The starting design is a nanobody modelled against the strands and neighbouring loops of the bacterial ribosomal silencing factor RsfS. All structures and binding outcomes here are computed, not measured.

Target sequence: MQGTELQQFVIDKLEDSKAQDIVSIDVRGKSNITDCMVICTGTSNRHLMSVAHNLVDDCREAGIMPLGVEGQGISDWIIVDLGELMVHVMQEDSRRMYELEKLWS

Starting nanobody: EVQLVESGGGLVQPGGSLRLSCAASGFTSRALLAIGWVRRAPGKGEELVAYINSIVGKTDYADSVKGRFTISADISKNTAYLQMNSLRVEDTAVYYCAKLGFGNPGRITHWGQGTLVTVSS

Predicted structure:
Amino acid sequence: MQGTELQQFVIDKLEDSKAQDIVSIDVRGKSNITDCMVICTGTSNRHLMSVAHNLVDDCREAGIMPLGVEGQGISDWIIVDLGELMVHVMQEDSRRMYELEKLWS
Amino acid sequence: EVQLVESGGGLVQPGGSLRLSCAASGFTSRALLAIGWVRRAPGKGEELVAYINSIVGKTDYADSVKGRFTISADISKNTAYLQMNSLRVEDTAVYYCAKLGFGNPGRITHWGQGTLVTVSS
Repeated sequence: MQGTELQQFVIDKLEDSKAQDIVSIDVRGKSNITDCMVICTGTSNRHLMSVAHNLVDDCREAGIMPLGVEGQGISDWIIVDLGELMVHVMQEDSRRMYELEKLWS
Repeated sequence: EVQLVESGGGLVQPGGSLRLSCAASGFTSRALLAIGWVRRAPGKGEELVAYINSIVGKTDYADSVKGRFTISADISKNTAYLQMNSLRVEDTAVYYCAKLGFGNPGRITHWGQGTLVTVSS
């Protein structure tokens, strides 16, 4: 599973976990880290961890092996790295402060 | 096994240059997304001399090295670098590569073994 199919799968799973304000940004030619960033907001540290954990579990069940997860534990910014797609699960304040959407749009 | 391995230390004269490398292995994610260099001189505490966050493309330096040191990362090689120019005797220290966590708190999660830099006539 890759490309647009992977992107839609991730968005669907984030919606299932009640992540808010899900945005997808194509960063090909702008970033040397990944091809696409999907950014969403969680309402608390616990919600961020639940969203990230559920996504990882759903990916593994679908035969998608995440490259890794950054920010595990108590954090306001968790990254699930799928290689071509990097998922950012952030609290509202952190999302506003770092302005990833503005930086890469 | 998660490892950060530094190289490139050695003896250099004042005014000289060295380039340190930090090779990362055993990480389940890309290790160099947030990475720094910490130095420890004899009888002194730890000093974070350089930091890079590759997600936001931001670098930061201690005042003591600003303008002389440059941090960079090559994600494709999973390697970070510290270019040290105009070296001074005060820069003599063991230099450690350190992986930092994202967000708040952004704590050091992994340390390398260290590489010795001696600046002496």

Numbering runs sequentially along each chain, not by an antibody scheme. In CDR1, T28 and S29 form backbone hydrogen bonds with target G68 and L67, and R30 makes a salt bridge to target D81. In CDR2, I55 rests against target W77, I79 and H88, and V56 against target Y98. In CDR3, K99 pairs with target E70, while F102 covers target E70, W77 and I79. Each design is made from and compared with the best so far, called the reference.

Q: What does I55V+F102P do?

A: The pair is expected to hurt and is dropped. Both swaps shrink side chains that met target W77 and I79, and the nanobody can no longer be placed reliably. Neither swap can be blamed alone.

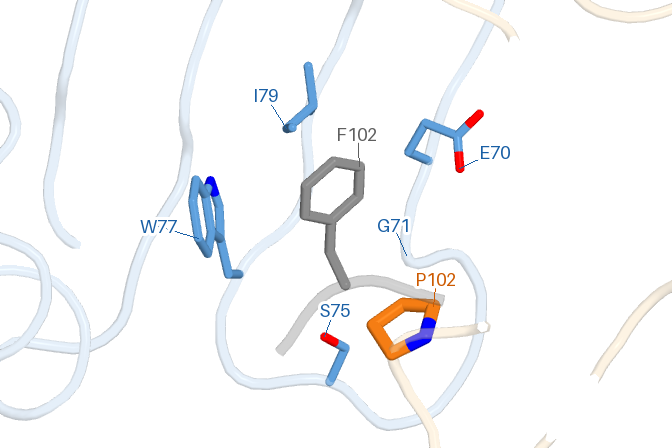
F102P overlaid on the earlier pose near target E70, W77 and I79, with the old side chain gray, the new one orange and target residues blue. Each close-up shows one of several predicted models, with close polar atoms joined by dashes; only those that persist from model to model count as bonds in the text.

Q: How does S54R+G57E+G106Y fare?

A: It scores above the reference and replaces it. Binder S54 only grazed target I33, whereas R54 hydrogen-bonds to target N32. E57 reaches target W104, where glycine made no lasting contact, and Y106 stays unengaged. The CDR2 swaps look the likelier contributors, though neither is isolated.

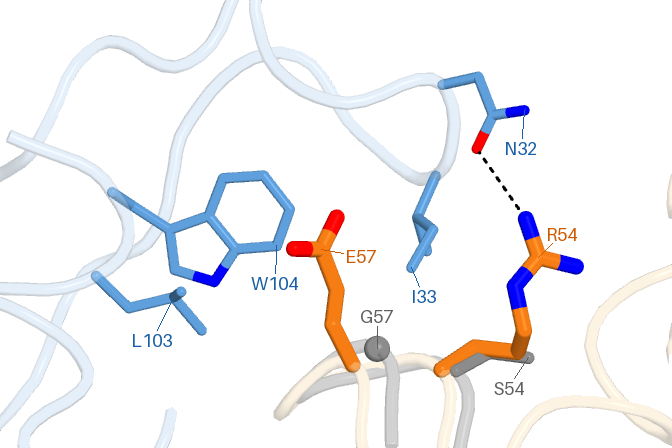
S54R+G57E with target N32, I33, L103 and W104.

Q: What comes of R30K+F102P?

A: The predicted effect is positive, and both swaps carry forward. K30 keeps the salt bridge to target D81, trades a hydrogen bond to the target backbone at I33 for one at G83, and meets target M86. P102 covers target W77 and I79 as phenylalanine did, and also touches E70. The credit cannot be divided.

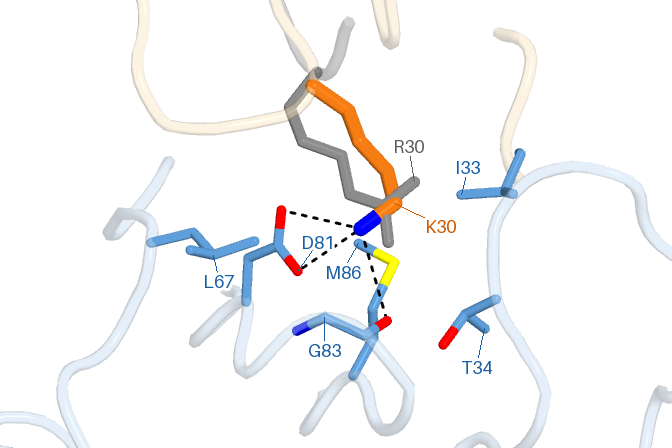
R30K with target I33, D81, G83 and M86.

Q: What about I55E?

A: This design is expected to be a much weaker binder and is set aside. I55 lay against target W77 and made a backbone hydrogen bond to target W104; with glutamate, no dependable pose emerges. Burying a charge in these largely nonpolar surroundings is probably costly.

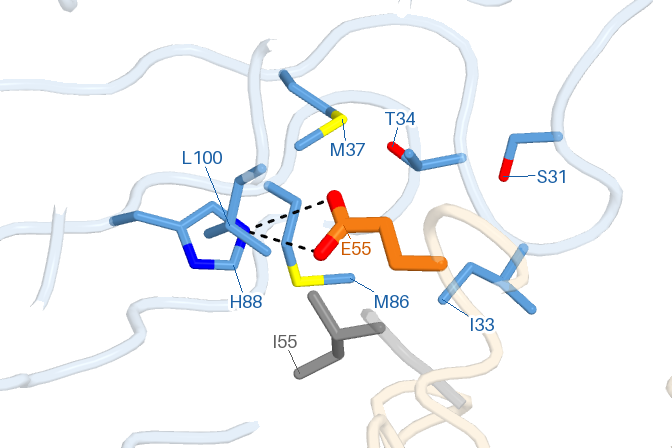
I55E with target I33, M86, H88 and L100.

Q: How does R54H compare?

A: It scores below the reference, so arginine stays. Both side chains only skim the target near I33, so their contacts explain little. Elsewhere, binder N104 loses a backbone hydrogen bond to target D76.

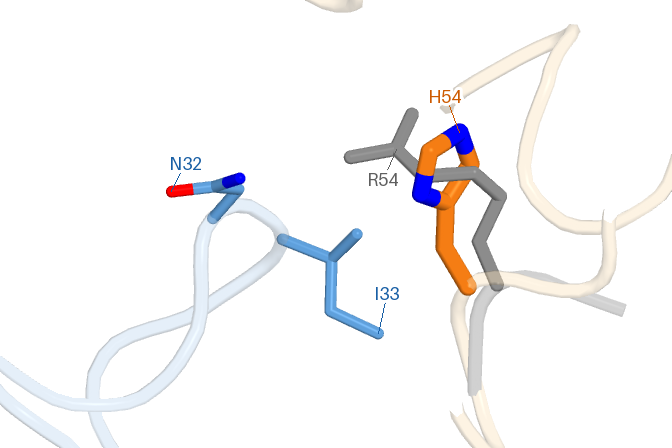
R54H with target N32 and I33.

Q: What happens with N53H?

A: The swap is predicted to stabilize the complex and joins the reference. Asparagine hardly reached target W77, whereas histidine sits against it. Its ring plausibly offers the tryptophan a broader surface, outweighing the lost contact between binder K30 and target M86.

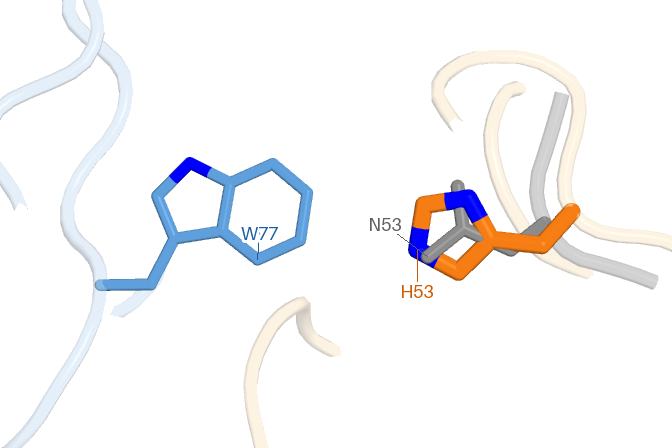
N53H with target W77.

Q: What does K30M do?

A: It is expected to hurt badly, and lysine stays. Methionine lies against target E70, I79 and D81, but gives up the D81 salt bridge and the hydrogen bonds to the target backbone at I33 and G83. Similar length apparently cannot replace a charged, hydrogen-donating tip.

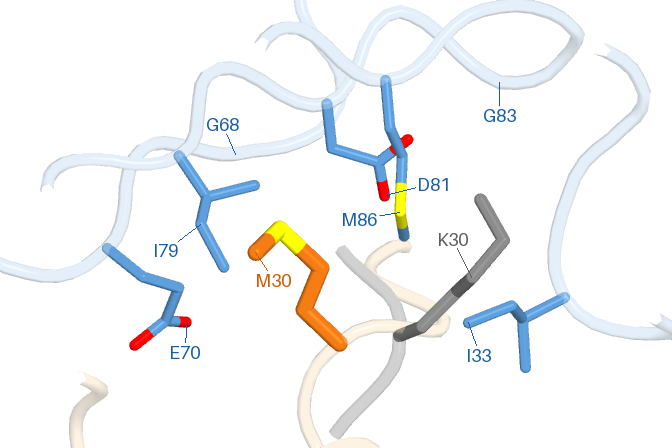
K30M with target I33, E70, I79, D81 and G83.

Q: How does T28S+K30R+E57I fare?

A: The predicted effect is negative, and none is kept. S28 touches target L67 without threonine's hydrogen bond to its backbone. R30 preserves lysine's polar contacts, and I57 meets target L103 and W104 as glutamate did. Binder S29 and N104 also lose contacts, but no single swap can be held responsible.

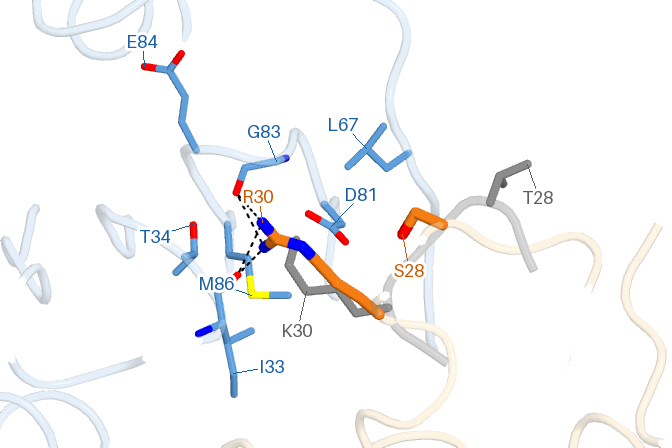
T28S+K30R with target I33, L67, D81 and G83.

Q: What about Y106W?

A: It scores below the reference and is discarded. Tyrosine brushed target Y98, while tryptophan finds no lasting partner. The effect may be indirect, since binder N104 loses its backbone hydrogen bond to target D76 and binder S29 leaves target D81.

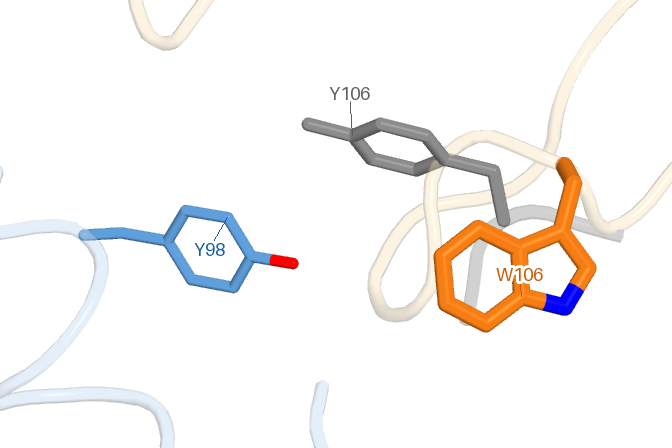
Y106W with target Y98.

Q: What comes of E57P?

A: Proline is predicted to destabilize the complex, so glutamate remains. E57 rested against target L103 and W104, which P57 scarcely reaches. Its shorter side chain or stiffer backbone may be the reason.

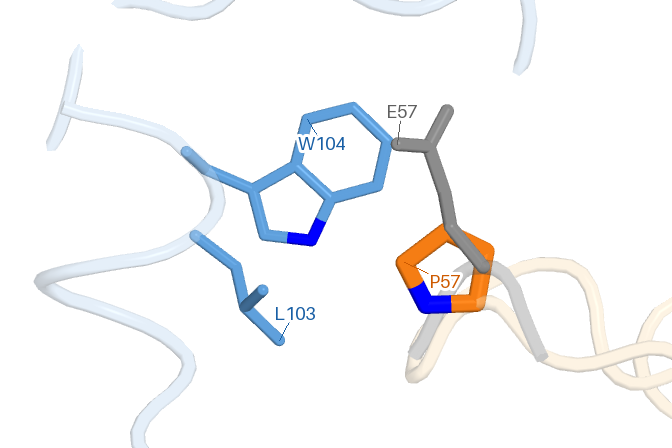
E57P with target L103 and W104.

Q: How does K30S compare?

A: It scores far below the reference, which stands. Serine hydrogen-bonds to target D81, but the salt bridge and the contacts with target I33 and G83 disappear. Polarity without reach or charge seems insufficient here.

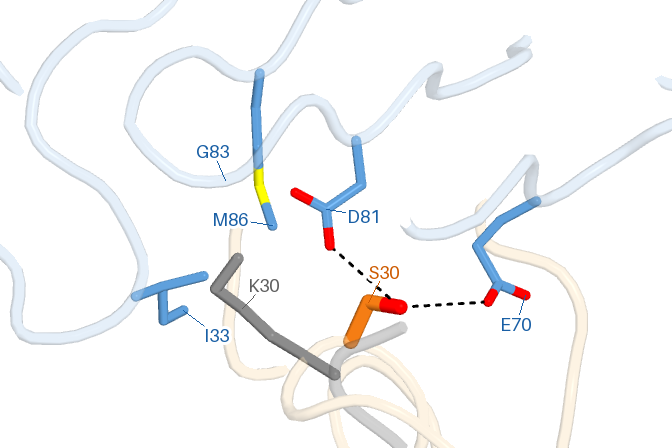
K30S with target I33, D81 and G83.

Q: What happens with G101P?

A: This swap is expected to help and carries forward. Glycine had no regular partner, and proline only grazes target G71. Elsewhere, binder I55 and I75 gain contact with target I33, and binder N104 hydrogen-bonds to target D76. Proline may act by holding CDR3 in a suitable shape.

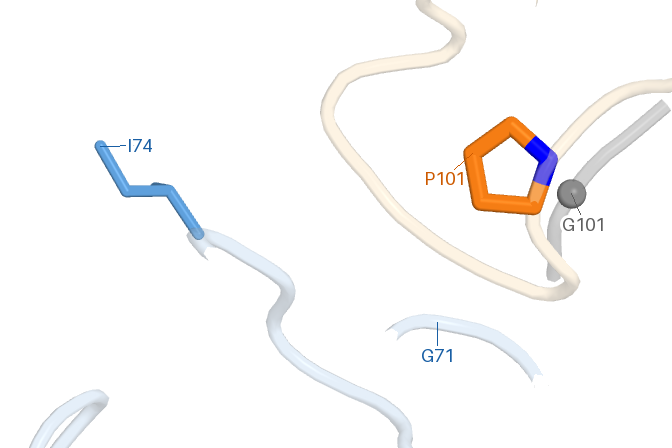
G101P with target G71 and I74.

Q: What does T28S+S29K+P102K do?

A: The predicted effect is strongly negative, and the reference is unchanged. Binder T28 and S29 hydrogen-bonded to the backbone of target L67, and P102 covered target E70, W77 and I79. The new design has no reliable placement. Either lysine might fit poorly, but the swaps cannot be separated.

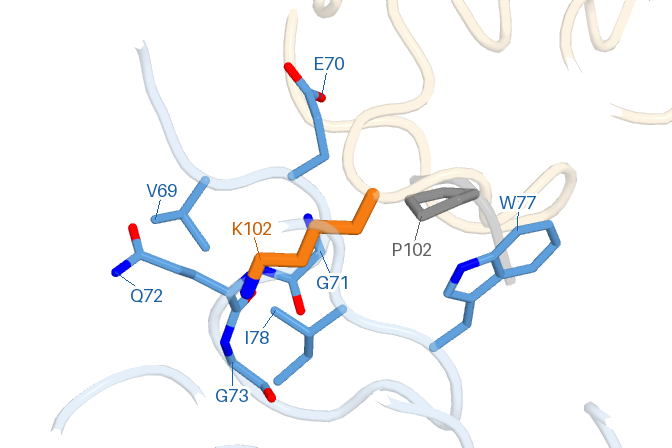
P102K overlaid on the earlier pose near target E70, G71 and W77.

Q: How does P102W fare?

A: It is predicted to destabilize the complex greatly, so proline stays. P102 fitted against target E70, W77 and I79, whereas tryptophan yields no trustworthy pose. Phenylalanine was accommodated earlier, so the extra bulk is a likelier problem than aromatic character.

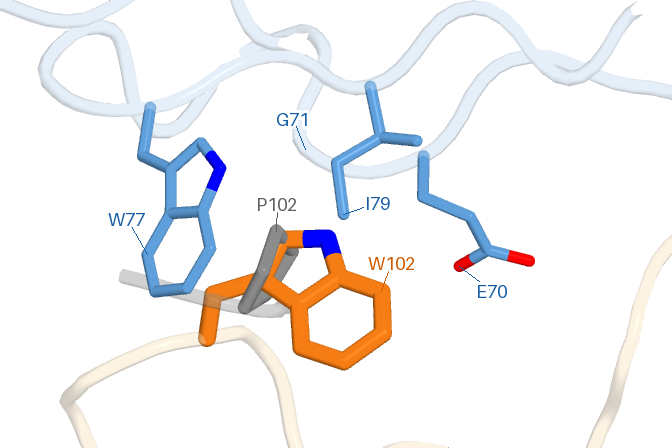
P102W with target E70, G71, W77 and I79.

Q: What about T28H?

A: This design is expected to be a stronger binder and becomes the reference. Threonine's hydrogen bond to the backbone of target L67 gives way to a histidine that lies against target G68 and E70 and hydrogen-bonds to E70. That seems to outweigh binder S29 losing its contacts with target L67 and D81.

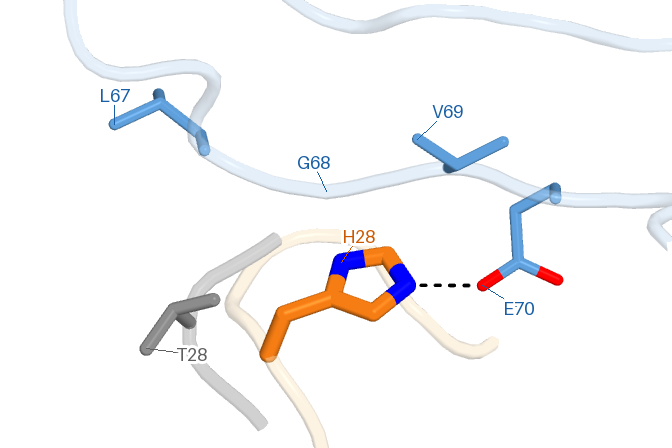
T28H with target L67, G68 and E70.

Q: What comes of K30I?

A: It is expected to hurt, and lysine is retained. Isoleucine touches target E70 and D81 but loses the D81 salt bridge, the hydrogen bond to target I33 and the contact with target M86. As with methionine and serine, the missing charge is the likely cause.

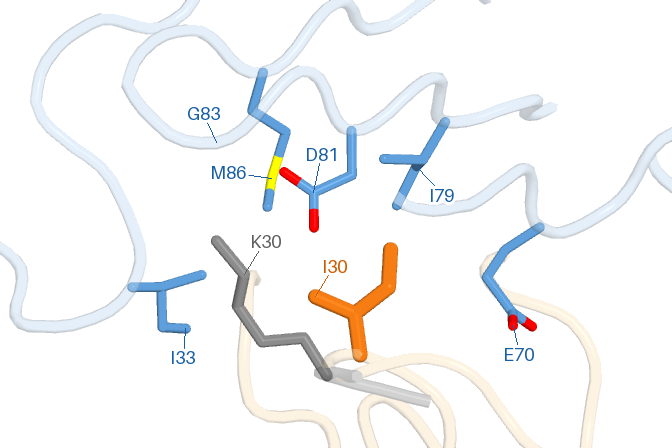
K30I with target I33, E70, D81 and M86.

The best design overall carries T28H+R30K+N53H+S54R+G57E+G101P+F102P+G106Y. It scores far above the start, and its interface is predicted with confidence.

Final nanobody: EVQLVESGGGLVQPGGSLRLSCAASGFHSKALLAIGWVRRAPGKGEELVAYIHRIVEKTDYADSVKGRFTISADISKNTAYLQMNSLRVEDTAVYYCAKLPPGNPYRITHWGQGTLVTVSS

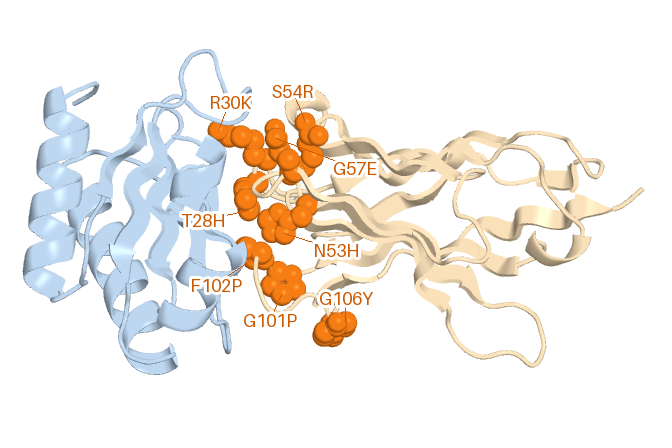
The whole final complex, with the target pale blue, the binder pale orange and side chains that differ from the start as orange spheres.

For RsfS, the predictions favor a long, positively charged side chain at binder position 30, paired with target D81 and donating a hydrogen bond to the nearby backbone. Lysine and arginine both do this, and they are never compared in isolation. Target E70 takes polar partners, binder H28 and K99, although K99 is never varied.

Around target W77, the favored arrangement is a histidine ring at binder position 53 with modest nonpolar side chains at 55, 56 and 102. Position 57 appears to need enough reach to meet target W104. Binder P101, R54 and Y106 are preferred to the alternatives tried, despite little direct contact in the final complex.

The predictions argue against an uncharged residue at binder position 30, an acid at 55, proline at 57 and a side chain as bulky as tryptophan at 102.